# Redesigning a minibinder against a universal stress protein

The target was a universal stress protein from Thalassoglobus.

Target sequence: MVNLKRILFPTDFSECAEAAAVYASDLASRYDAELQVLHVIHDVSLDVPDFGMGLAFPGYLENLPQRRKEISSAVKQSLELLISQFPEGLKAVDSHMKFGNPISEILEFVETQDIDLIVMGTHGRTGFSHAILGSVAERVLRHAQCPVLTIRGDQTDGTTPDKNTDDVTSD

Starting minibinder: MTEEQRKELLRILLDANADVEELVENNPEDKEKGMRLIRKLRRKLKEFADKYELEEVYRSISGIIDYFRAYVFKRLQ

In silico complex, binder last:
């Protein structure tokens, strides 16, 4: 008999991740499992060329430790908003943020926190939107030491409505 | 990326900052509007990268958006 005790939900706050959140919270409720929510923050000093960011946003080129604190604070608020939408009665919901590579951090979290199941979106916004799986989801599926449930988000078309047409991305 | 493409990208970013300045001036408590500005910039960056098939922009979107989210929330109440 399958007994789920700890579920990992990695999120990048995308629409695809929102679809996966529904499954993660429902499964956590049904199995009386702990739900572990994780966002991995890319290190912007290593991952993003300037592209004119220094010209567009005053302070972009300034103190990296302060920028990391500000990013962490915003991620914390986004996680709090996300969790506030989960159904009541969940056994335990914990949120986590890490700086680094999403694939490595997710896999390490699985091993160190005794995760029984990963629930995540299929599509990252990394590269081309017509890929079957995003690179994060593919690598996690290939290397994870526990089962992985991948959830497909809404399909994007060329006339995407302007209301809630967020990126379908998953880490 | 060409000089024209670089200027277009800068304009997208400048417009995003102008939207934040307007939000802060008029409705600094409106976190939902802030979230909509973040989604708008993400959409504009994706459209730009699609238009010119710029892989380097595709790979950078999540990082740009992480920074912009912090920029927005720092300015809101």
């Amino acid at each position: 008999m399958v007994n789920l005790k700890r579920i990992l939900f990695p999120t990048d706050f995308s629409e695809c991740a929102e679809a996966a959140a529904v499954y993660a919270s429902d499964l956590a409720s049904r199995y009386d499992a702990e739900l572990q929510v994780l966002h991995v923050i890319h290190d912007v000093s290593l991952d993003v060329p300037d592209f004119g960011m220094g010209l567009a946003f005053p302070g972009y080129l300034e103190n990296l430790p302060q920028r990391r604190k500000e990013i962490s604070s915003a991620v914390k608020q986004s996680l709090e908003l996300l969790i506030s939408q989960f159904p009541e009665g969940l056994k335990a919901v914990d949120s986590h943020m890490k700086f680094g590579n999403p694939i490595s951090e997710i896999l390490e979290f699985v091993e160190t926190q005794d995760i029984d199941l990963i629930v995540m979106g299929t599509h990252g916004r990394t590269g081309f939107s017509h890929a079957i799986l995003g690179s994060v989801a593919e690598r996690v599926l290939r290397h994870a030491q526990c089962p992985v449930l991948t959830i497909r988000g809404d399909q994007t078309d060329g006339t995407t409505p302007d209301k809630n047409t967020d990126d379908v991305t998953s880490d | 990326m060409t000089e024209e493409q670089r200027k277009e990208l800068l304009r997208i970013l400048l417009d995003a900052n102008a939207d934040v300045e307007e939000l802060v001036e008029n409705n600094p408590e409106d976190k939902e509007k802030g979230m909509r500005l973040i989604r708008k910039l993400r959409r504009k960056l994706k459209e730009f990268a699609d238009k010119y098939e710029l892989e380097e922009v595709y790979r950078s979107i999540s990082g740009i958006i992480d920074y912009f989210r912090a920029y927005v929330f720092k300015r809101l109440q």

All structures and binding outcomes here came from computed models and assessments of their interfaces, not from measurements.

## Step 1: R42T+K46Y+R69Y

Binder Arg69 lay against target Phe13 and Ala74. Binder Arg42 grazed target residues 12–14, and Lys46 grazed target Ser129.

For this variant, predicted binding deteriorated. Thr42 and Tyr46 reached target Arg125, while Tyr69 kept Phe13 but lost Ala74. A rigid ring may have fitted less well than a flexible arginine, though no change was isolated.

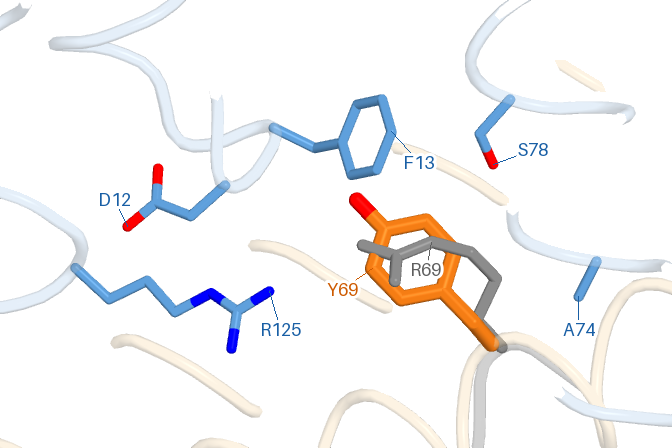
R69Y near target Phe13 and Ala74, with the old side chain gray, the new one orange and target residues blue. In every panel, a dashed line is a polar contact in that particular model; the description keeps to bonds found in a majority of the models.

## Step 2: F68M+R69N

In the binder's third helix, Phe68 rested on target Phe57, and Arg69 on target Phe13 and Ala74.

This form performed far worse than the parent sequence in the models, which could not place it reliably. Losing an aromatic pairing, arginine's reach or both could have been responsible.

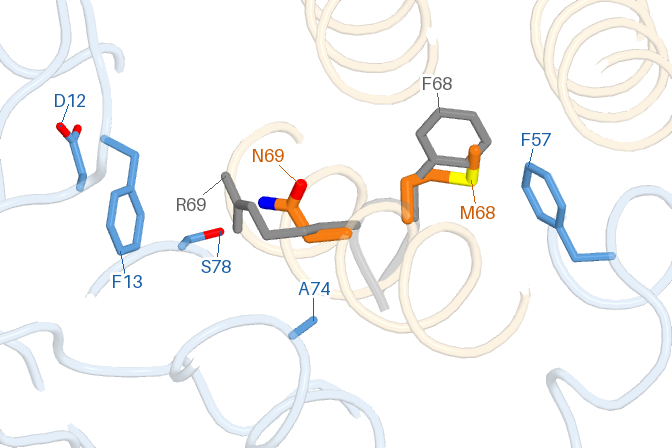
F68M+R69N overlaid on the earlier pose, near target Phe13, Phe57 and Ala74.

## Step 3: L9D+L14I

In the binder's first helix, Leu9 touched target Phe51 and Leu14 touched target Ala56.

Affinity was estimated to be far lower than the parent's, and no dependable binding position emerged. A charge beside Phe51 was the likelier problem, although isoleucine's branching may also have strained the helix.

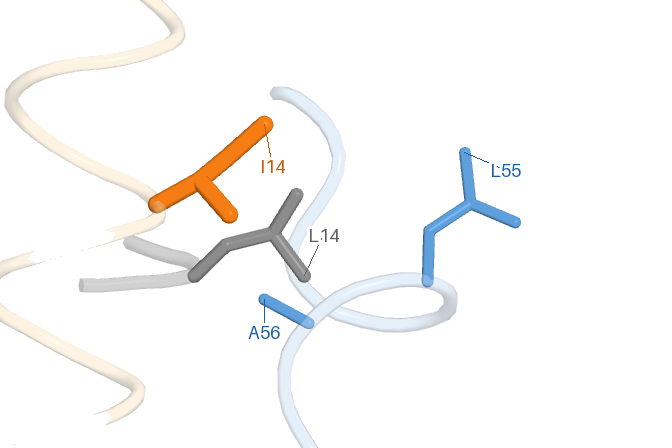
L14I overlaid on the earlier pose, beside target Leu55 and Ala56.

## Step 4: K46E+Y67L

Binder Lys46 skimmed target Ser129, while Tyr67 sat among target Met53, Phe57, Tyr60 and Arg67.

Predicted binding stayed about the same, and the parent was kept. Glu46 only brushed the target. Leu67 lost target Phe57 but gained Val44 and a backbone hydrogen bond with Tyr60, suggesting that this site did not require a ring.

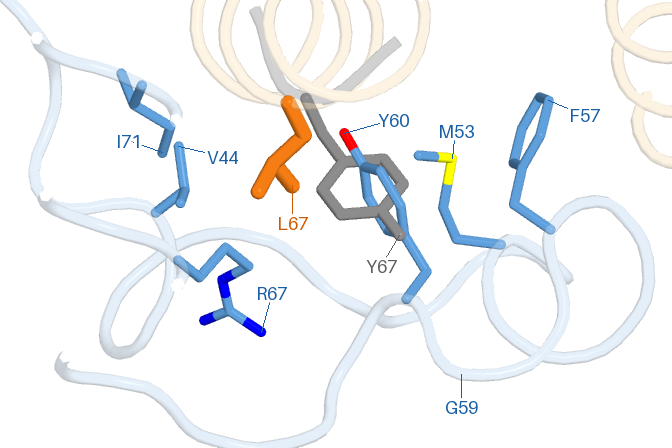
Y67L among target Val44, Met53, Phe57 and Tyr60.

## Step 5: L9Y+Y58M+A70D

Binder Leu9 met target Phe51, Tyr58 met target Gly127 and Phe128, and Ala70 met target Glu70 and Ile71.

The modelled form fared far worse than the parent, with no trustworthy pose. Aspartate facing the target's Glu70 could have caused repulsion, but either hydrophobic replacement might also have fitted poorly.

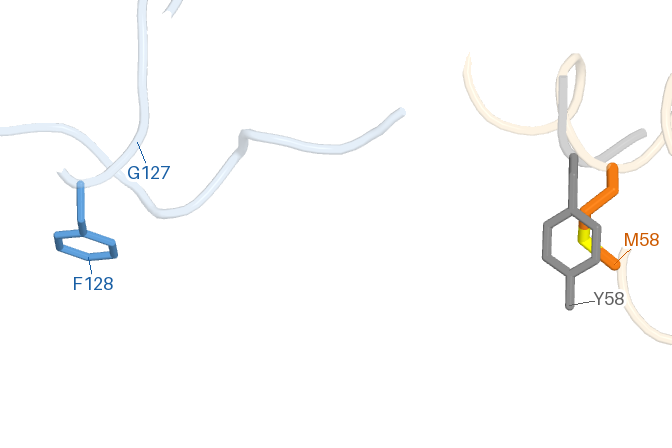
Y58M beside target Gly127 and Phe128.

## Step 6: D19E+R39I

Binder Asp19 had no consistent partner, and Arg39, in the second helix, just reached target Glu18.

Estimated affinity was close to the parent's, so neither change was adopted. Glu19 stayed out of contact and Ile39 leaned on target Glu15. A positive charge at binder position 39 appeared dispensable.

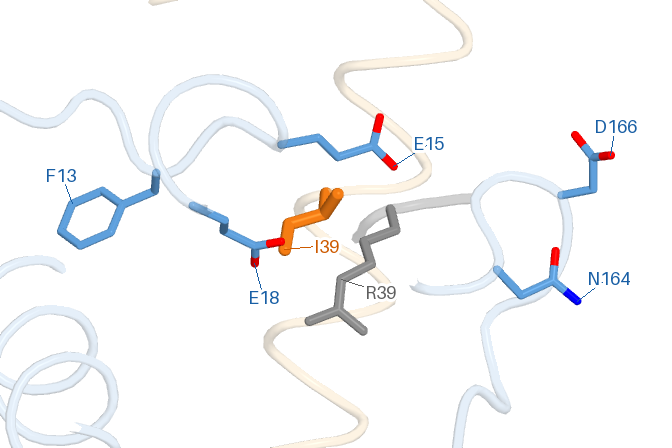
R39I near target Glu15 and Glu18.

## Step 7: E32Q+R39M

Both changes lay in the binder's second helix, where Glu32 made no lasting contact and Arg39 grazed target Glu18.

Predicted binding improved, and this became the parent sequence. Gln32 hydrogen-bonded to target Gln85, Met39 lay along target Glu15 and Glu18, and binder Arg43 gained a salt bridge to Glu15. The neutral amide and flexible methionine may both have helped.

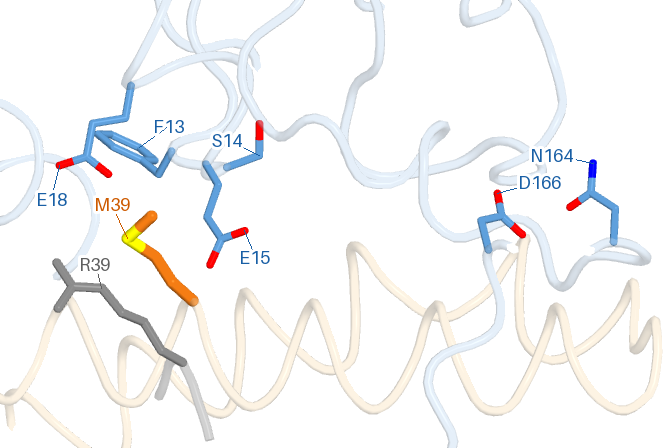
R39M near target Ser14, Glu15 and Glu18.

## Step 8: L10F+R42P+A70S

Binder Leu10 touched target Gly52 and Leu55, and Ala70 touched target Glu70 and Ile71. In this parent, Arg42 formed a salt bridge with target Asp12 and a hydrogen bond to the Gly124 backbone.

This form performed worse than the parent in the models. Phe10 added target Ala56, but Ser70 lost Ile71 and Pro42 lost those polar links. Proline may also have distorted the second helix.

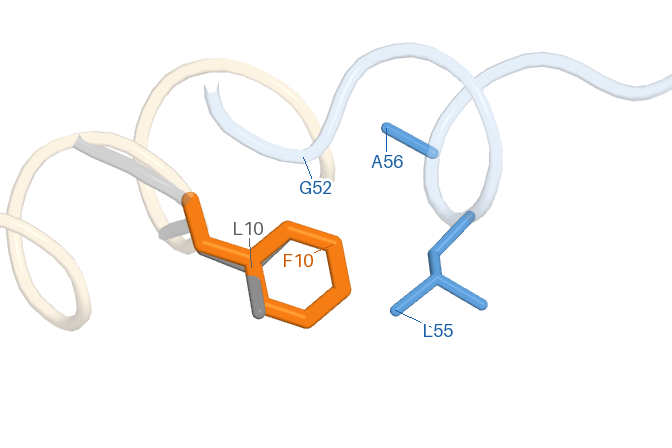
L10F beside target Gly52, Leu55 and Ala56.

## Step 9: L10F+R36E+K46V

Binder Leu10 rested on target Gly52 and Leu55, Arg36 paired with target Glu18, and Lys46 brushed target residues 127–129.

Affinity was estimated to be lower than the parent's. Phe10 again reached target Ala56, while Glu36 and Val46 found no stable partners. Reversing the charge near Glu18 was a plausible cause, though L10F was common to both this decline and the previous one.

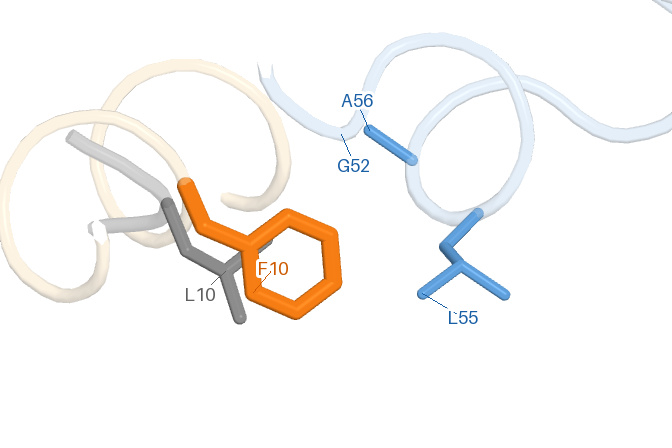
L10F with target Gly52, Leu55 and Ala56.

## Step 10: S60A+D66F

In the binder's third helix, Ser60 touched target Phe51, while Asp66 hydrogen-bonded to target Ser45 and touched Ile71.

Predicted binding deteriorated sharply. Ala60 kept its contact, and Phe66 spread across target His39, Ile41, Ser45, Ile71 and Val75. That broader coverage perhaps failed to repay the lost hydrogen bond and added bulk.

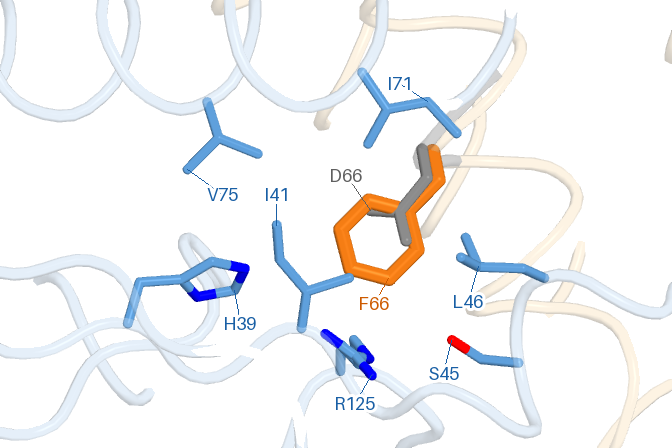
D66F among target His39, Ile41, Ser45, Ile71 and Val75.

## Step 11: N17S+I38S+D66E

Binder Asn17 hydrogen-bonded to the target's Ala56 backbone and touched Phe57. Ile38 had no regular partner, and Asp66 engaged target Ser45 and Ile71.

The modelled form performed far better than the parent and replaced it. Ser17 preserved its contacts and Ser38 made none. Glu66 hydrogen-bonded to target His39 and lay against Ile41 and Ile71, while binder Arg42 gained a bond to the target's Asp12 backbone. Glutamate's extra reach was an attractive explanation, but it was not tested alone.

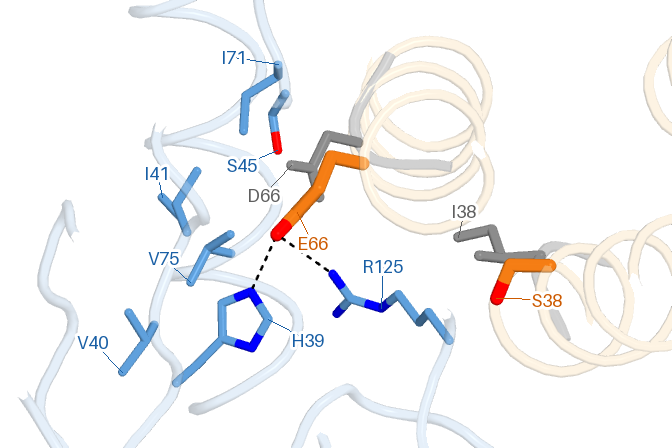
D66E+I38S, with target His39, Ile41, Ser45 and Ile71.

## Step 12: D50V+E66H

Binder Asp50 touched target Ser129, and Glu66 engaged target His39, Ile41 and Ile71.

Estimated affinity fell far below the parent's. Val50 met target Phe128 and His66 kept the His39 bond, but binder Arg42 and Tyr67 lost hydrogen bonds to the target backbone. As with phenylalanine, a ring lacking negative charge at position 66 may have unsettled the fit.

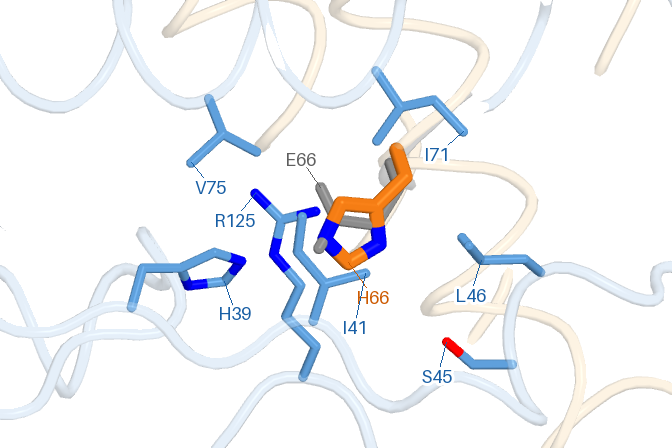
E66H near target His39, Ile41, Leu46 and Ile71.

## Step 13: K46E+I65L

Binder Lys46 skimmed target residues 123–125, and Ile65 had no persistent target contact.

Predicted binding improved, and both changes were carried forward. Glu46 settled against target Arg125, a sensible charge match, although no salt bridge appeared. Leu65 remained out of contact but may have favored the helix. K46E had brought no net gain in step 4, so it could not be credited alone.

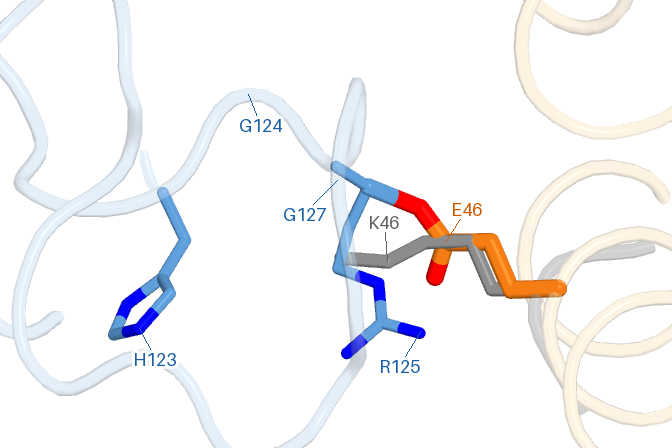
K46E beside target His123, Gly124 and Arg125.

## Step 14: M35Q+M39F+E46L

Along the binder's second helix, Met35 touched target Phe13 and Ser78, Met39 touched target Ser14 and Glu15, and Glu46 touched target Arg125.

This form fared far worse than the parent in the models. Phe39 added target Glu18, but Gln35 made only glancing contacts and Leu46 disengaged. Binder Lys31, Gln32 and Arg42 also lost hydrogen bonds, suggesting that the helix sat less snugly.

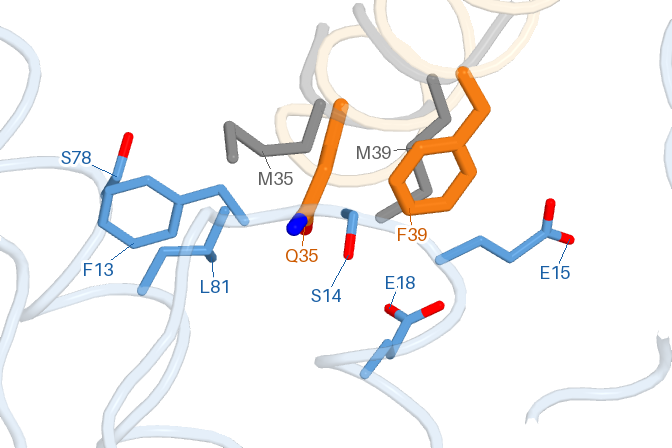
M35Q+M39F near target Phe13, Glu15, Glu18 and Ser78.

## Step 15: L10S+F73Q

Binder Leu10 covered target Gly52 and Leu55, while Phe73 lay along target Ala74, Gln77 and Ser78.

Affinity was estimated to be much lower than the parent's. Ser10 scarcely reached the target and Gln73 lost contact. Replacing hydrophobic side chains with polar ones probably loosened both patches.

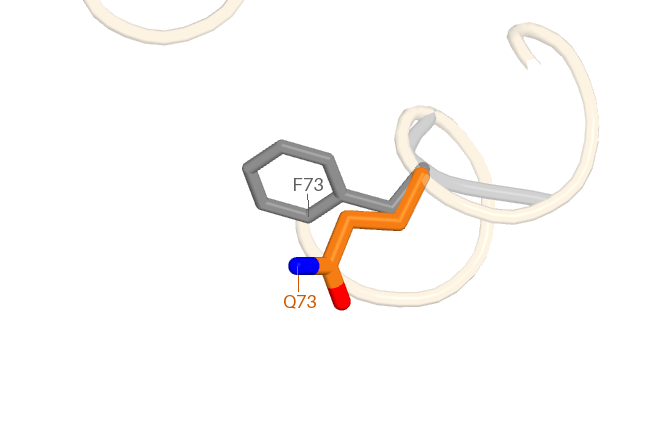
F73Q with the old binder overlaid on the new pose and no target residue near enough to draw.

## Step 16: D50L+E56D+F68L

Binder Asp50 had no steady partner in this parent, Glu56 touched target Phe51, and Phe68 touched target Phe57.

Predicted binding was essentially unchanged, so the parent stayed. Leu50 reached target Phe128, the shorter Asp56 only grazed Phe51, and Leu68 retained Phe57. Leucine seemed adequate at position 68, though gains and losses may have cancelled.

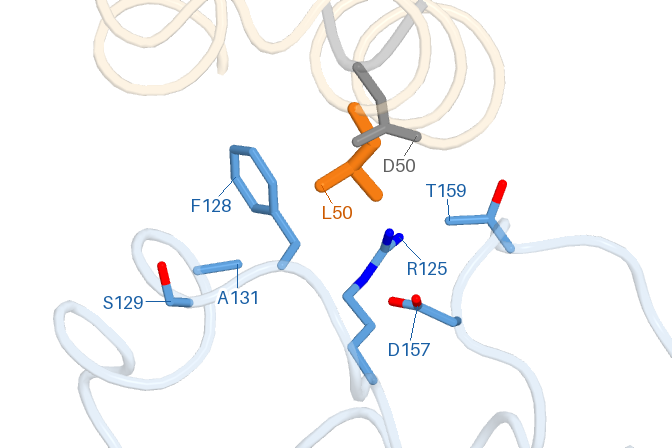
D50L near target Arg125, Phe128 and Ser129.

## Step 17: M39R+Y67I

Binder Met39 touched target Ser14 and Glu15. Tyr67 contacted target Met53, Phe57, Tyr60 and Arg67, hydrogen-bonding to the Tyr60 backbone.

The modelled form performed on a par with the parent and was not adopted. Arg39 added a salt bridge to target Glu18, while Ile67 touched target Val48, Met53 and Tyr60 without the hydrogen bond. Both positions seemed to accept alternative arrangements.

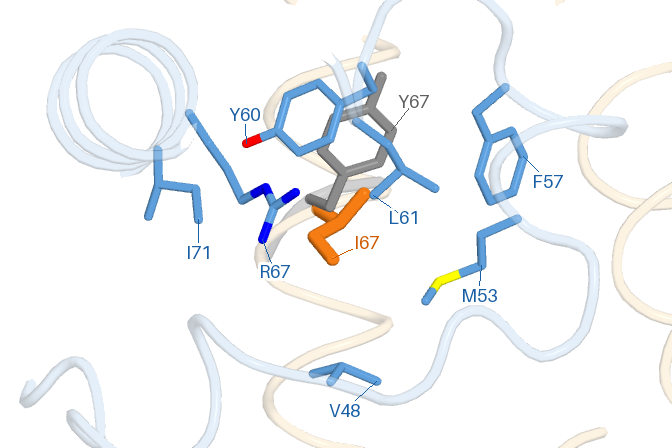
Y67I among target Val48, Met53, Phe57 and Tyr60.

## The final design and what the predictions favored

The best design came from step 13 and carried N17S+E32Q+I38S+R39M+K46E+I65L+D66E. Its predicted binding was far better than the starting design's, with a confidently modelled interface.

Final sequence: MTEEQRKELLRILLDASADVEELVENNPEDKQKGMRLSMKLRRKLEEFADKYELEEVYRSISGILEYFRAYVFKRLQ

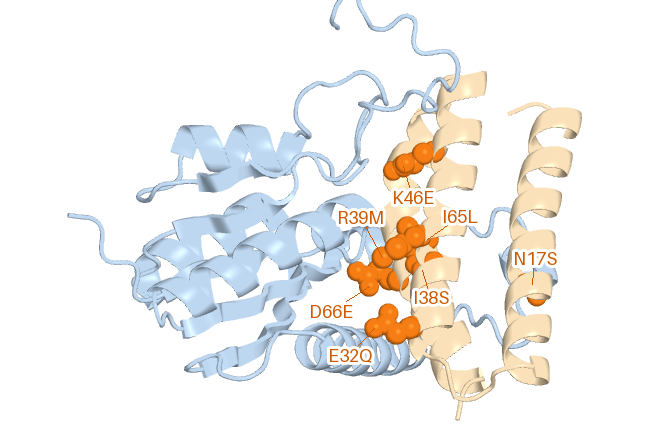
The final complex, with the target pale blue, the binder pale orange and side chains differing from the start as orange spheres.

The predictions favored hydrophobic coverage of target Phe51–Phe57 by binder Leu9, Leu10, Leu13, Leu14, Ile64, Tyr67, Phe68 and Tyr71, with aliphatic alternatives tolerated at 67 and 68. They also favored retaining binder Met35 and Arg69 against target Phe13, Tyr58 against target Phe128, and a small Ala70 and aromatic Phe73 against the target helix spanning Glu70–Ser78.

Around these, the preferred polar pairings were binder Glu66 with target His39, Arg42 with target Asp12, Arg43 with target Glu15, Gln32 with target Gln85, and Glu46 near target Arg125. Binder position 17 needed only a serine to bond to the target's Ala56 backbone.

Since changes always came in groups, the cautions are inferences. The models argued against polar replacements at hydrophobic contacts, rings at binder positions 10 and 66, proline at 42, and acidic side chains facing target Glu18 or Glu70.